Client: The target is an Smr domain-containing protein from Choreotrichia, possibly just one domain of it, and the binder is an antibody Fv with a heavy and a light variable domain. Residue numbers simply count along each chain.

Target sequence: MEIHELQRKIEQNRSKTSEFVFNSRNTEKSVNVMIDLHGLTKVEALRVTRTRLQMTQDGLTAGSINPNAGDNKNHFFKIVAGAGNHSGVRGAVLKPAVEKMLIENNYEHYANMQHGVFLVRLRK
Starting binder, heavy then light: VH: DVQLQESGPSLVKPSQTLSLTCSVTGDSITFDAWSWIRKFPGNRLEYMGYVFFIGITYYNPSLKSRISITRDTSKNQYYLDLNSVTTEDTATYYCANLYRDYWGQGTLVTVSA VL: DIVLTQSPATLSVTPGNSVSLSCRASQSVGSVLHWYQQKSHESPRLLIKYADERESGIPSRFRGRGRGTRFRLSINSVETEDFGMYFCQQTAAVNQTFGGGTKLEIK

The predicted pose of the binder on its target:
């Protein structure tokens, strides 16, 4: 097996593992209110989170997603990036990367950096 | 660079199923939303639907039970199946990621007896 | 469905002149309207998102404006590379739709 083919197989297996873990921690029932980033690389986590926030905002605008705050205006979306202490190196990388992405895209958010959780406020 | 390429038959008979493949290179499809759009003769565009992570899909209500969009992340491909086609389904079909502005070149599918 | 009506269907212009393309929605889309360019034998390309936000790499001669039901795409000093089709798209409703297009052609 040539080196390039082995490298491709290794990436395929890593990607399948990431997808398996992600699918076990995220459901269709929760998709509009949270995303759990365990098992993802930084690149994967930022991509899926950015897309999900955009799609959730689009759904709020279109009326396919009802705001989850009692005022029928504010919608809170939870991002679980992991604590870092027991999540290994990936958890330590994901927390600051998610926060930077939220700041750069002007998302109003509240962070619990100790637990690696972000609560993003979206508006209808 | 990211490339999307449609493939499949260019001619389909009425009442058959139109099946297309979008092959994506230069980026992984796993954690993003991937769409099909078609352009009819006369330049009218129609959004057909998307597939997203964990099998989440959206389908244009006008296509309802006729459409299925699926994916195979191990091949980095996603698929369009459109059942029970008529001549009105003749169009150029595009695969796309609208959140990244990635588009395929389009493939013309003619539905004709 | 929200119907987007684009006018004119064809717009002939000499390079260097400025043009304005219209998109009218059958009901309000707020600012959730986007503009695409499609040149001959090419795929669509996003120009403007959310009525007035230019996509990265799009020249400043392209400007969008509008809110509610009336939207315009302006092209100041049209260049030869600008000829082609222009489509508006709304994503304000679950069933997103496109306009019928305006063909920009050389006069």
């Amino acid at each position: 097996m040539e080196i390039h083919e082995l490298q491709r197989k290794i990436e395929q297996n890593r990607s399948k593992t990431s997808e398996f873990v992600f699918n076990s921690r995220n459901t269709e029932k929760s998709v509009n209110v949270m995303i759990d980033l365990h098992g993802l690389t930084k690149v994967e986590a930022l991509r899926v989170t950015r897309t999900r926030l955009q799609m959730t905002q689009d759904g709020l605008t279109a009326g396919s997603i009802n705001p989850n705050a009692g005022d029928n205006k504010n919608h809170f979306f939870k991002i679980v990036a992991g604590a870092g202490n027991h999540s290994g190196v990936r958890g330590a990388v994901l927390k600051p990367a998610v926060e930077k992405m939220l700041i750069e895209n002007n998302y109003e958010h509240y962070a619990n950096m100790q637990h690696g959780v972000f609560l993003v406020r979206l508006r209808k | 660079d990211v490339q999307l390429q449609e493939s499949g038959p260019s001619l389909v008979k009425p009442s058959q199923t139109l099946s297309l493949t979008c092959s994506v290179t230069g980026d992984s499809i796993t954690f993003d939303a991937w769409s099909w759009i078609r352009k009819f003769p006369g330049n009218r565009l129609e959004y057909m639907g998307y597939v997203f992570f964990i099998g989440i899909t959206y389908y244009n209500p006008s296509l309802k039970s006729r459409i299925s969009i699926t994916r195979d992340t191990s091949k980095n491909q996603y698929y369009l199946d459109l059942n029970s086609v008529t001549t009105e389904d003749t169009a150029t079909y595009y695969c796309a990621n609208l959140y990244r502005d990635y588009w395929g070149q389009g493939t013309l599918v003619t539905v004709s007896a | 469905d929200i119907v987007l009506t684009q006018s004119p269907a064809t717009l002939s212009v000499t390079p260097g002149n400025s043009v304005s393309l219209s998109c009218r929605a059958s009901q309000s889309v707020g600012s959730v309207l986007h503009w695409y360019q499609q040149k001959s034998h090419e795929s669509p390309r996003l120009l403007i998102k959310y009525a007035d936000e230019r996509e990265s790499g799009i020249p400043s001669r392209f400007r969008g404006r509008g809110r509610g039901t009336r939207f315009r795409l302006s092209i100041n000093s049209v260049e030869t590379e600008d000829f082609g089709m222009y489509f508006c798209q709304q994503t304000a409703a679950v069933n997103q739709t496109f306009g019928g297009g305006t063909k920009l052609e050389i006069k």

How does the starting design sit?

Consultant: One caution covers everything below: the structures are predicted, the binding outcomes are inferred from them, and nothing here has been measured at the bench. In the model, the heavy chain does most of the work, lying against a largely helical face of the target. In CDR-H1, heavy F31 sits among target F22, L40, E44 and V48, while heavy D27 forms a salt bridge with target R47. In CDR-H2, heavy F53 packs against target F22, V31, V48 and R52, with heavy F52 nearby on T51 and M55. In CDR-H3, heavy Y99 packs on target Q54 and M55 and hydrogen-bonds to D58, whereas heavy R100 lies near two residues of its own charge, target R47 and R50. Framework residues R71 and T73 of the heavy chain hold target E19. The light chain adds little beyond Y50, which hydrogen-bonds to target D58. This design is the first incumbent.

Client: Take two neighbours in CDR-H3. Would heavy L98Y+Y99W leave the binder binding the target any differently from the incumbent?

Consultant: Yes, more weakly, by prediction, so the incumbent stays. Heavy L98 has no steady target contact, and as tyrosine it packs on target M55 and hydrogen-bonds to D58, much as heavy Y99 did. Heavy W99 moves to target R50, T51 and Q54, with a hydrogen bond to T51. The pair therefore makes plenty of contact, and heavy R100 even moves away from the target's arginines. The one visible cost is that heavy F53 no longer packs on target V31, which hardly accounts for the result.

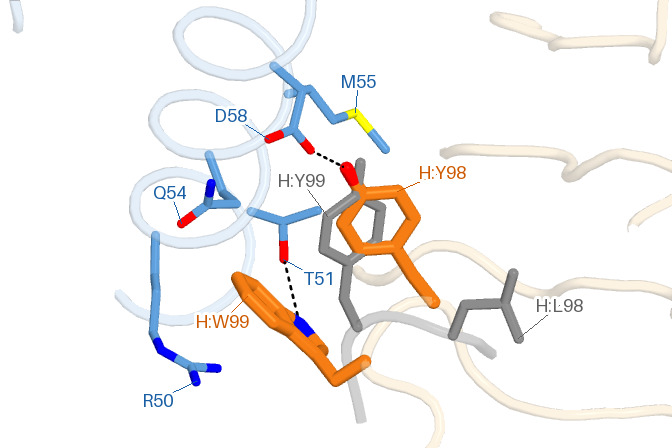
Heavy L98Y+Y99W beside target R50, T51, Q54, M55 and D58, with the old side chains in gray, the new ones in orange and the target's residues in blue. Here and below, any dashes link polar atoms that lie close in one sampled model; some don't hold up in repeat predictions, and the text doesn't count them.

Client: Next, one replacement in CDR-H2 and one in CDR-L2. Is heavy I54R + light E53T likely to be harmful to binding?

Consultant: No, it is likely beneficial, and this variant becomes the incumbent. Heavy I54 packs on target N23 and T27. Arginine keeps the packing on N23 and adds a hydrogen bond to that residue's backbone. A plausible reason for the gain is that a long polar side chain suits this asparagine-rich stretch better than a greasy one. Light residue 53 has no steady target contact before or after, but the two replacements arrive together, so the credit can't be divided with certainty. The whole pose also shifts, bringing heavy F53 onto target N26 and T27.

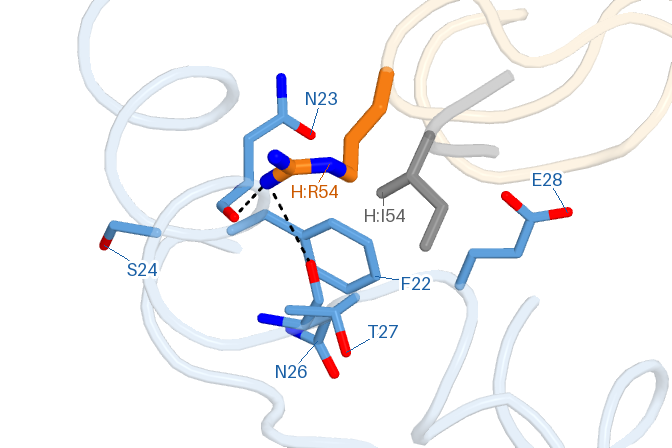
Heavy I54R near target F22, N23, S24, N26, T27 and E28.

Client: Now a single replacement in CDR-L1. Real talk, is light S31N bad news for binding?

Consultant: No, good news: predicted binding rises, and light N31 is carried forward in the new incumbent. The contacts don't say why. Light residue 31 sits at the edge of the interface, only just within reach of target T61, and that is equally true of the serine and the asparagine. Both side chains are small and polar, so this is a mild change at a marginal position.

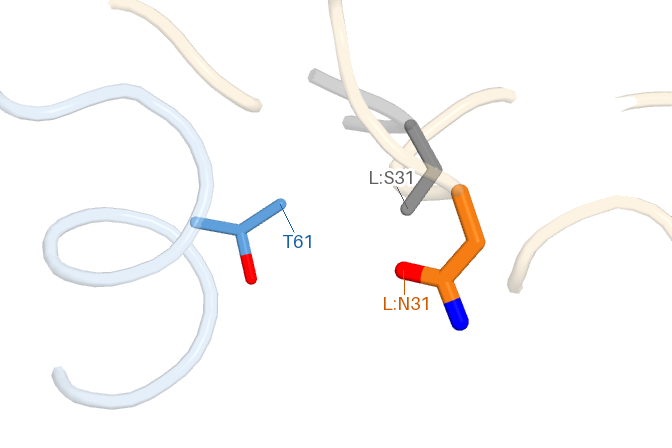
Light S31N near target T61.

Client: Back to CDR-H3, this time with heavy L98 left alone. Is the heavy Y99W variant going to bind the target worse?

Consultant: Yes, worse, and by a large margin in the prediction; the incumbent stands. Heavy Y99 packs on target T51, Q54 and M55 and hydrogen-bonds to D58. Tryptophan keeps T51 and M55 but gives up Q54 and the bond to D58. The likely problem is that the bulkier ring, on its own, finds nothing to replace what the tyrosine was doing.

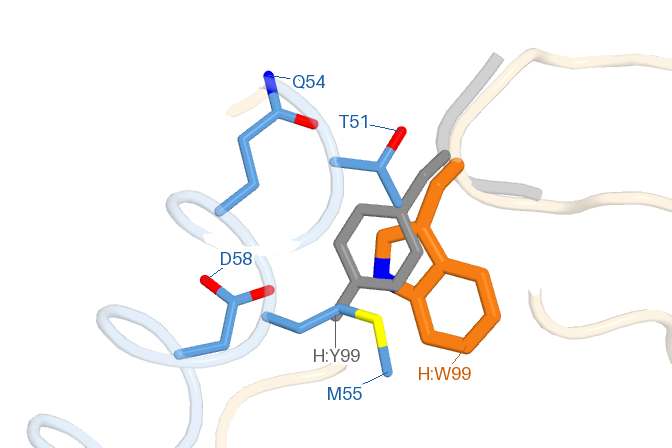
Heavy Y99W near target T51, Q54, M55 and D58.

Client: Could you say whether heavy R54Y, in CDR-H2, is a favourable change for binding the target?

Consultant: No, unfavourable: the predicted loss is large, and heavy R54 stays. In the incumbent this arginine hydrogen-bonds to the backbone of target N23 and N26 and packs on N23. With tyrosine, the model settles on no trustworthy placement, so there are no new contacts to read. It is reasonable to suspect that tyrosine, shorter and uncharged, can't do the arginine's job here.

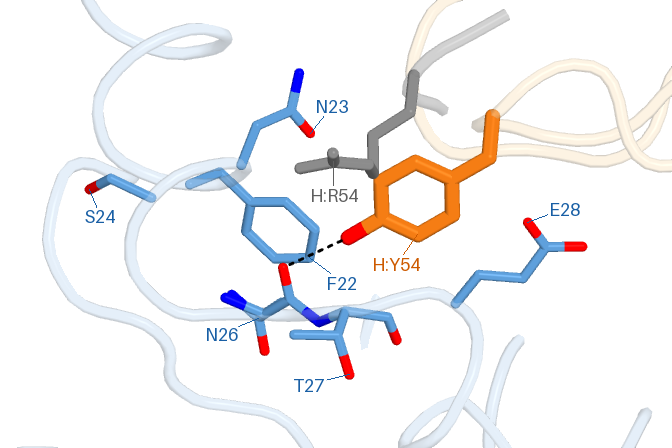
Heavy R54Y near target F22, N23, S24, N26, T27 and E28.

Client: The CDR-H3 pair again, now on the current incumbent, which carries heavy R54, light T53 and light N31. Would heavy L98Y+Y99W leave it binding the target any differently?

Consultant: No, essentially no differently, according to the prediction, so the incumbent is kept. Heavy Y98 takes over the packing on target T51, Q54 and M55 and the hydrogen bond to D58, while heavy W99 settles on R50, T51 and Q54. The pose shifts: heavy F31 gains target E19, but heavy F52 loses V31. Gains and losses seem to cancel. Next to heavy Y99W alone, this suggests that tryptophan at 99 is tolerated much better with tyrosine beside it.

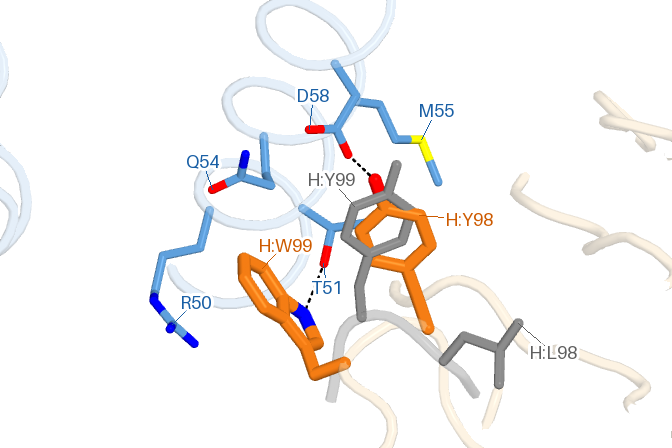
Heavy L98Y+Y99W on the later incumbent, near target R50, T51, Q54, M55 and D58.

Client: Consider a replacement in CDR-H3 with another in CDR-L3. Is heavy R100P + light T91I likely to be harmful to binding?

Consultant: Yes, likely harmful, and severely so; neither is adopted. Heavy R100 packs on target R47 despite their like charges, and light T91 hydrogen-bonds to target D58. No dependable pose emerges for the variant, so the contacts can't show which replacement does the damage. Isoleucine's side chain can't form the hydrogen bond that threonine's can, which may contribute. Removing a like-charge neighbour, at any rate, brings no rescue here.

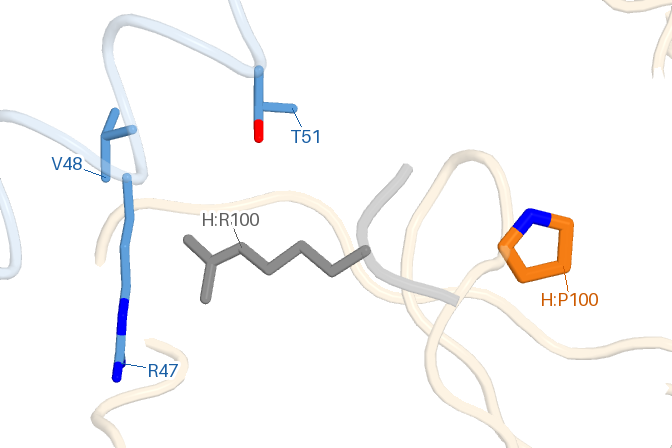
Heavy R100P near target R47, V48 and T51, with the variant laid onto the earlier design's pose.

Client: Here is a broader one, with three replacements in the heavy chain and one in CDR-L3. Real talk, is heavy F31D+D32E+I56V + light A93S bad news for binding?

Consultant: Yes, predicted binding suffers badly, and the incumbent stays. Heavy F31 is buried among target F22, L40, E44 and V48; aspartate there touches only V48. A small charged side chain is probably a poor substitute for an aromatic ring in that pocket. Heavy E32 does gain a salt bridge with target R47, yet heavy R71 and T73 lose their hold on E19. Heavy V56 still packs on target E28, and light S93 stays as marginal as the alanine was. With four replacements together, the blame can't be assigned to one.

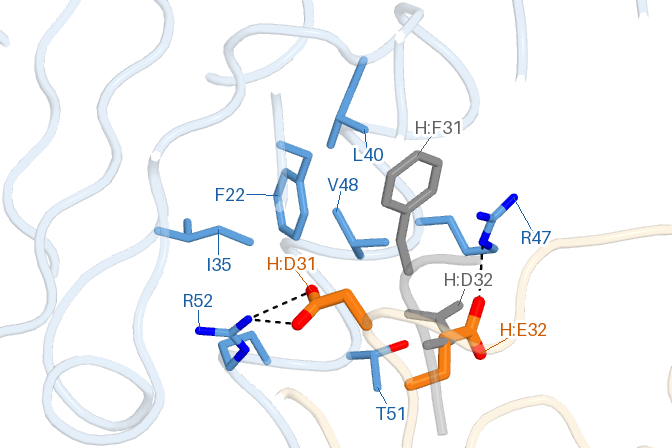
Heavy F31D+D32E near target F22, I35, L40, R47, V48, T51 and R52.

Client: Another group covers CDR-H1, CDR-H2 and CDR-L2. Is the heavy F31S+F53P+R54K + light Y50L variant going to bind the target worse?

Consultant: Yes, far worse, the prediction says, and nothing is carried forward. All four positions are in use in the incumbent: heavy F31 and F53 both pack on target F22, heavy R54 bonds to the backbone of N23 and N26, and light Y50 bonds to D58. The variant's modelled pose is too uncertain to interpret. Losing two aromatic rings at once is a likely contributor, but the individual effects, including that of lysine for arginine, remain unknown.

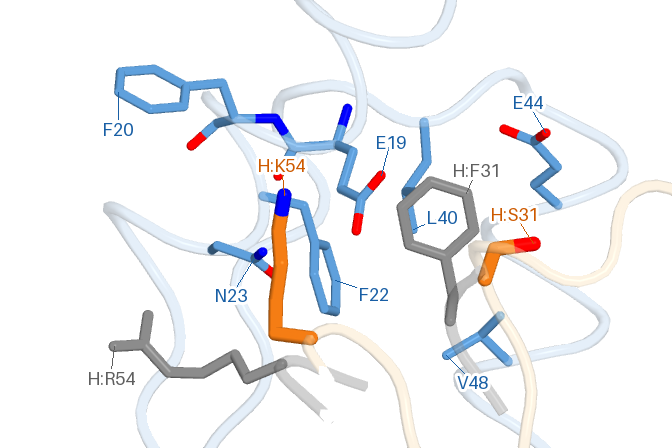
Heavy F31S and R54K near target E19, F20, F22, N23, L40, E44 and V48, with the variant laid onto the earlier design's pose.

Client: Now the CDR-H3 pair together with two replacements in CDR-H1. Could you say whether heavy T30A+A33P+L98Y+Y99W is a favourable change for binding the target?

Consultant: Yes, favourable: the model predicts stronger binding, and all four replacements enter the new incumbent. Heavy A30 still packs on target E19, as the threonine did, and heavy P33 gains packing on M55. Heavy Y98 packs on T51 and M55, while heavy W99 covers R50, T51 and Q54 and hydrogen-bonds to T51. Heavy D32 also picks up a hydrogen bond to T51. The CDR-H3 pair alone was roughly neutral on this same background, so the gain seems to need one or both CDR-H1 replacements, though which one is unresolved.

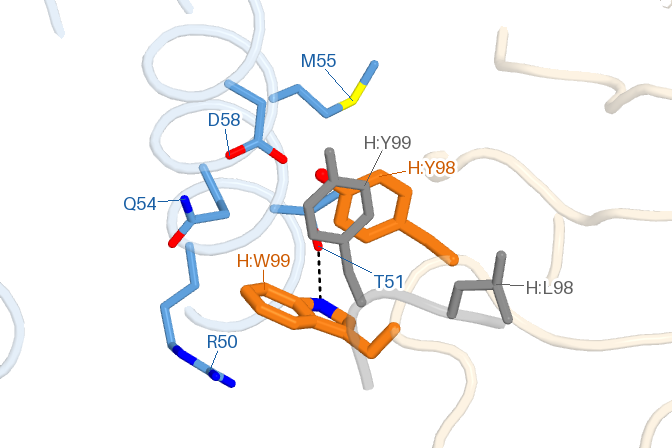
Heavy L98Y+Y99W, from the variant that also carries T30A and A33P, near target R50, T51, Q54, M55 and D58.

Client: Staying in CDR-H1, would heavy D27N+F31L leave the binder binding the target any differently from the incumbent?

Consultant: Yes, much more weakly, by prediction, so both original residues stay. Heavy D27 forms a salt bridge with target R47; asparagine, which has no charge, is left merely near it. Heavy F31 packs on target E19, F22, L40, E44 and V48, whereas leucine ends up on V43, E44 and R47 as the pose shifts. Losing the charge pairing and losing the ring are both credible causes, and this variant can't separate them.

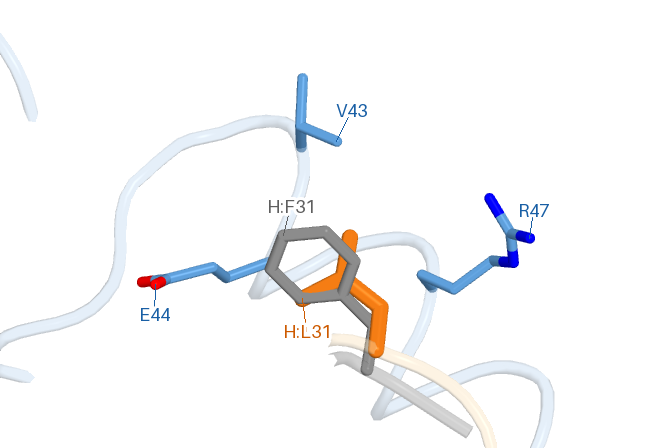
Heavy F31L near target V43, E44 and R47, with the old binder laid onto the new pose.

Client: Next come two heavy-chain and two light-chain replacements. Is heavy S28Q+F53V + light G30S+A93Y likely to be harmful to binding?

Consultant: Yes, likely very harmful, and the incumbent remains. Heavy F53 packs on target F22, N26, T27, V31 and R52; valine reaches only F22, probably because it is too small to fill the space. Heavy Q28 gains a hydrogen bond to target E11, which evidently doesn't compensate. The light-chain positions stay peripheral, near target T61 and A62, before and after. The loss at 53 is the most visible change, though not an isolated one.

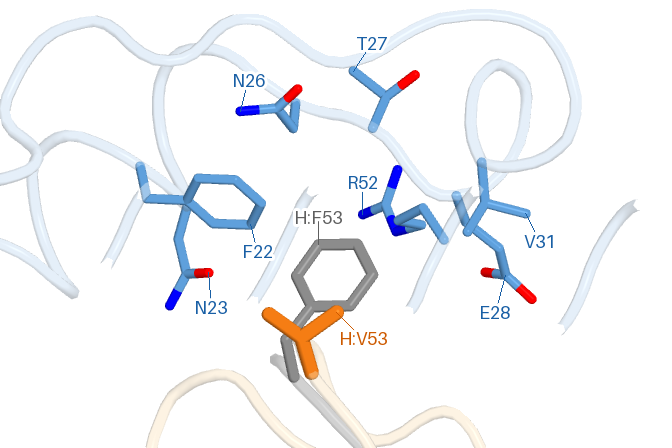
Heavy F53V near target F22, N23, N26, T27, E28, V31 and R52.

Client: Suppose position 53 keeps an aromatic ring. Real talk, is heavy S28A+F53Y bad news for binding?

Consultant: Yes, predicted binding suffers, again heavily, and heavy F53 stays. Tyrosine holds on to target F22 and R52 and reaches V48, but loses N26, T27 and V31. The added hydroxyl may simply fit this spot poorly. Heavy residue 28 makes no steady contact before and only grazes target R47 as alanine, so it looks the less likely culprit, though it isn't ruled out.

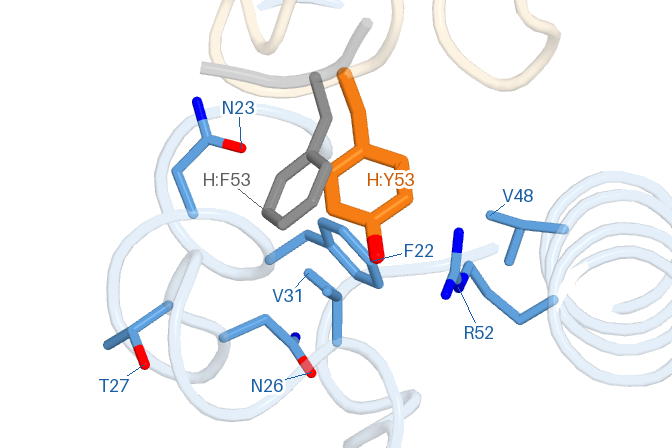
Heavy F53Y near target F22, N23, N26, T27, V31, V48 and R52.

Client: One replacement on its own, next door. Is the heavy R54F variant going to bind the target worse?

Consultant: Yes, much worse in the prediction, so the arginine is retained. Phenylalanine actually packs on more of the target, touching N23, N26, T27 and E28. What disappears is the hydrogen bond to the backbone of N23, and heavy F53 is displaced from N26 and T27. A greasy ring among polar residues is probably a poor trade for arginine's polar grip.

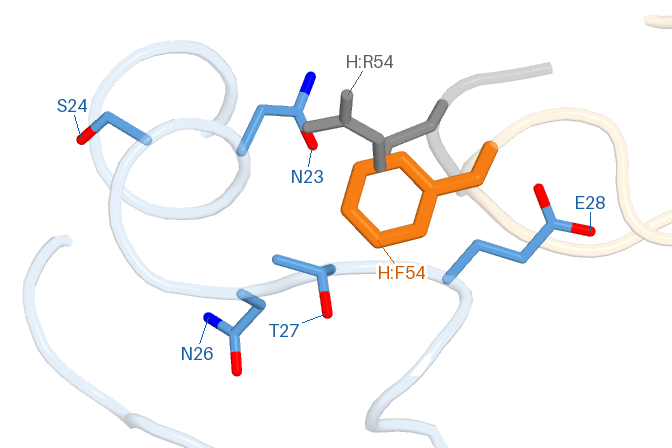
Heavy R54F near target N23, S24, N26, T27 and E28.

Client: A group spanning CDR-H1, CDR-H2 and CDR-L3 follows. Could you say whether heavy F31H+D32S+R54Q + light A92V is a favourable change for binding the target?

Consultant: No, unfavourable, with a large predicted loss; the incumbent is unchanged. Heavy F31, D32 and R54 all make contacts in the incumbent, including hydrogen bonds from D32 to target T51 and from R54 to the backbone of N23. Light A92 only skirts D58 and A62. The variant yields no pose worth relying on, so its contacts can't explain the drop. Histidine is more polar than phenylalanine, and glutamine is shorter than arginine and uncharged; either could hurt, but neither is isolated.

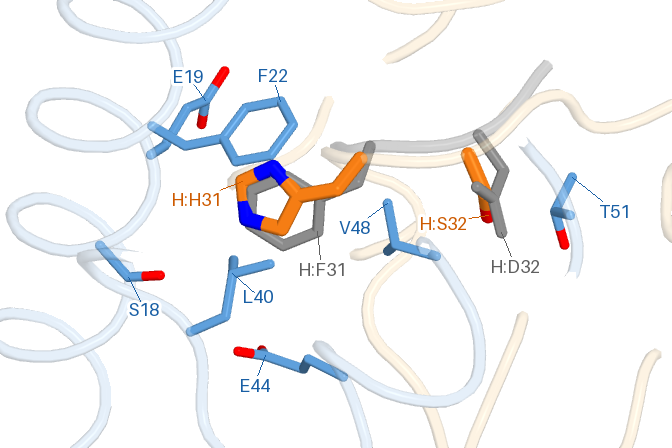
Heavy F31H+D32S near target S18, E19, F22, L40, E44, V48 and T51.

Client: Another single replacement in CDR-H2: would heavy F52E leave the binder binding the target any differently from the incumbent?

Consultant: Yes, far more weakly, the model predicts, and heavy F52 is kept. The phenylalanine packs on target V31, R52 and M55. Glutamate forms a salt bridge with R52 but abandons V31 and M55, and the contacts of heavy D27, A30 and D32 thin out as well. The likely lesson is that one new charge pairing doesn't repay the loss of a large nonpolar side chain here.

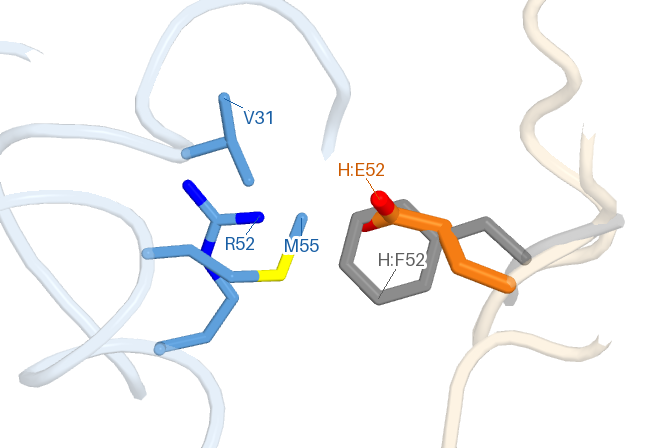
Heavy F52E near target V31, R52 and M55.

Client: Last, four replacements across all three heavy-chain loops. Is heavy S28A+D32G+F53I+Y98N likely to be harmful to binding?

Consultant: Yes, likely very harmful, so none is adopted. Heavy G32 has no side chain with which to keep the hydrogen bond to target T51. Heavy I53 retains F22 and V31 but loses N26, T27 and R52. Heavy N98 drops the tyrosine's packing on T51 and M55, and heavy W99 loses its hydrogen bond to T51. Smaller side chains at three contact positions offer a reasonable explanation, without showing which matters most.

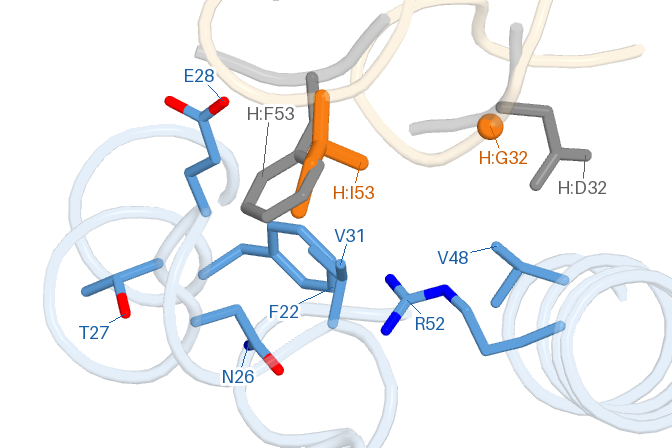
Heavy F53I and D32G near target F22, N26, T27, E28, V31, V48 and R52.

Client: Which design stands at the end, and what does this target want from a binder?

Consultant: The best design is the incumbent that gained heavy T30A+A33P+L98Y+Y99W, on top of heavy I54R, light E53T and light S31N. It is predicted to bind far more strongly than the starting design.

Final binder, heavy then light: VH: DVQLQESGPSLVKPSQTLSLTCSVTGDSIAFDPWSWIRKFPGNRLEYMGYVFFRGITYYNPSLKSRISITRDTSKNQYYLDLNSVTTEDTATYYCANYWRDYWGQGTLVTVSA VL: DIVLTQSPATLSVTPGNSVSLSCRASQSVGNVLHWYQQKSHESPRLLIKYADTRESGIPSRFRGRGRGTRFRLSINSVETEDFGMYFCQQTAAVNQTFGGGTKLEIK

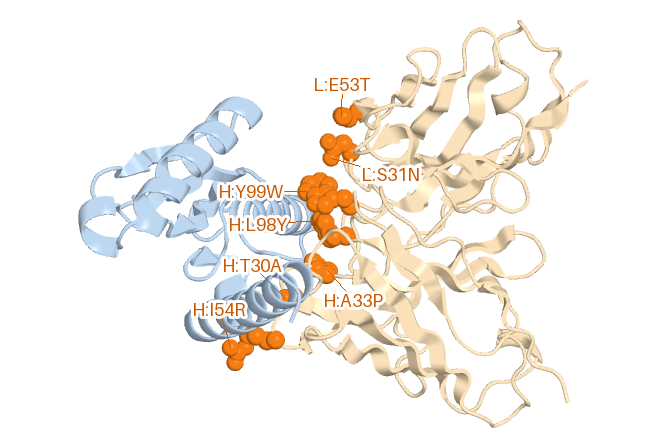
The whole final complex, with the target in pale blue, the binder in pale orange and the side chains that differ from the start as orange spheres.

Consultant: The predictions favor a heavy-chain-led binder with large aromatic side chains at its centre. Heavy 53 wants phenylalanine: proline, valine, tyrosine and isoleucine all accompany large losses, though never as lone replacements. Heavy 31 shows the same pattern against aspartate, serine, leucine and histidine, with the same doubt. At heavy 52, the single swap to glutamate argues directly against giving up the phenylalanine.

Heavy 54 favors arginine, which can bond to the backbone around target N23. Tyrosine and phenylalanine each fail there alone, while lysine and glutamine fail only in company. Acidic residues at heavy 27 and 32 suit target R47 and T51, although their replacements are never isolated either. In CDR-H3, tyrosine at 98 and tryptophan at 99 work as a pair, best alongside the CDR-H1 changes; tryptophan at 99 without its partner is one to avoid.

Heavy R71 and T73 facing target E19, and light Y50 facing Q54 and D58, look worth keeping on the strength of their contacts, but no variant tests them singly. Above all, the predictions warn against trading a well-packed ring for a small or charged side chain, even when a new salt bridge or hydrogen bond appears in return.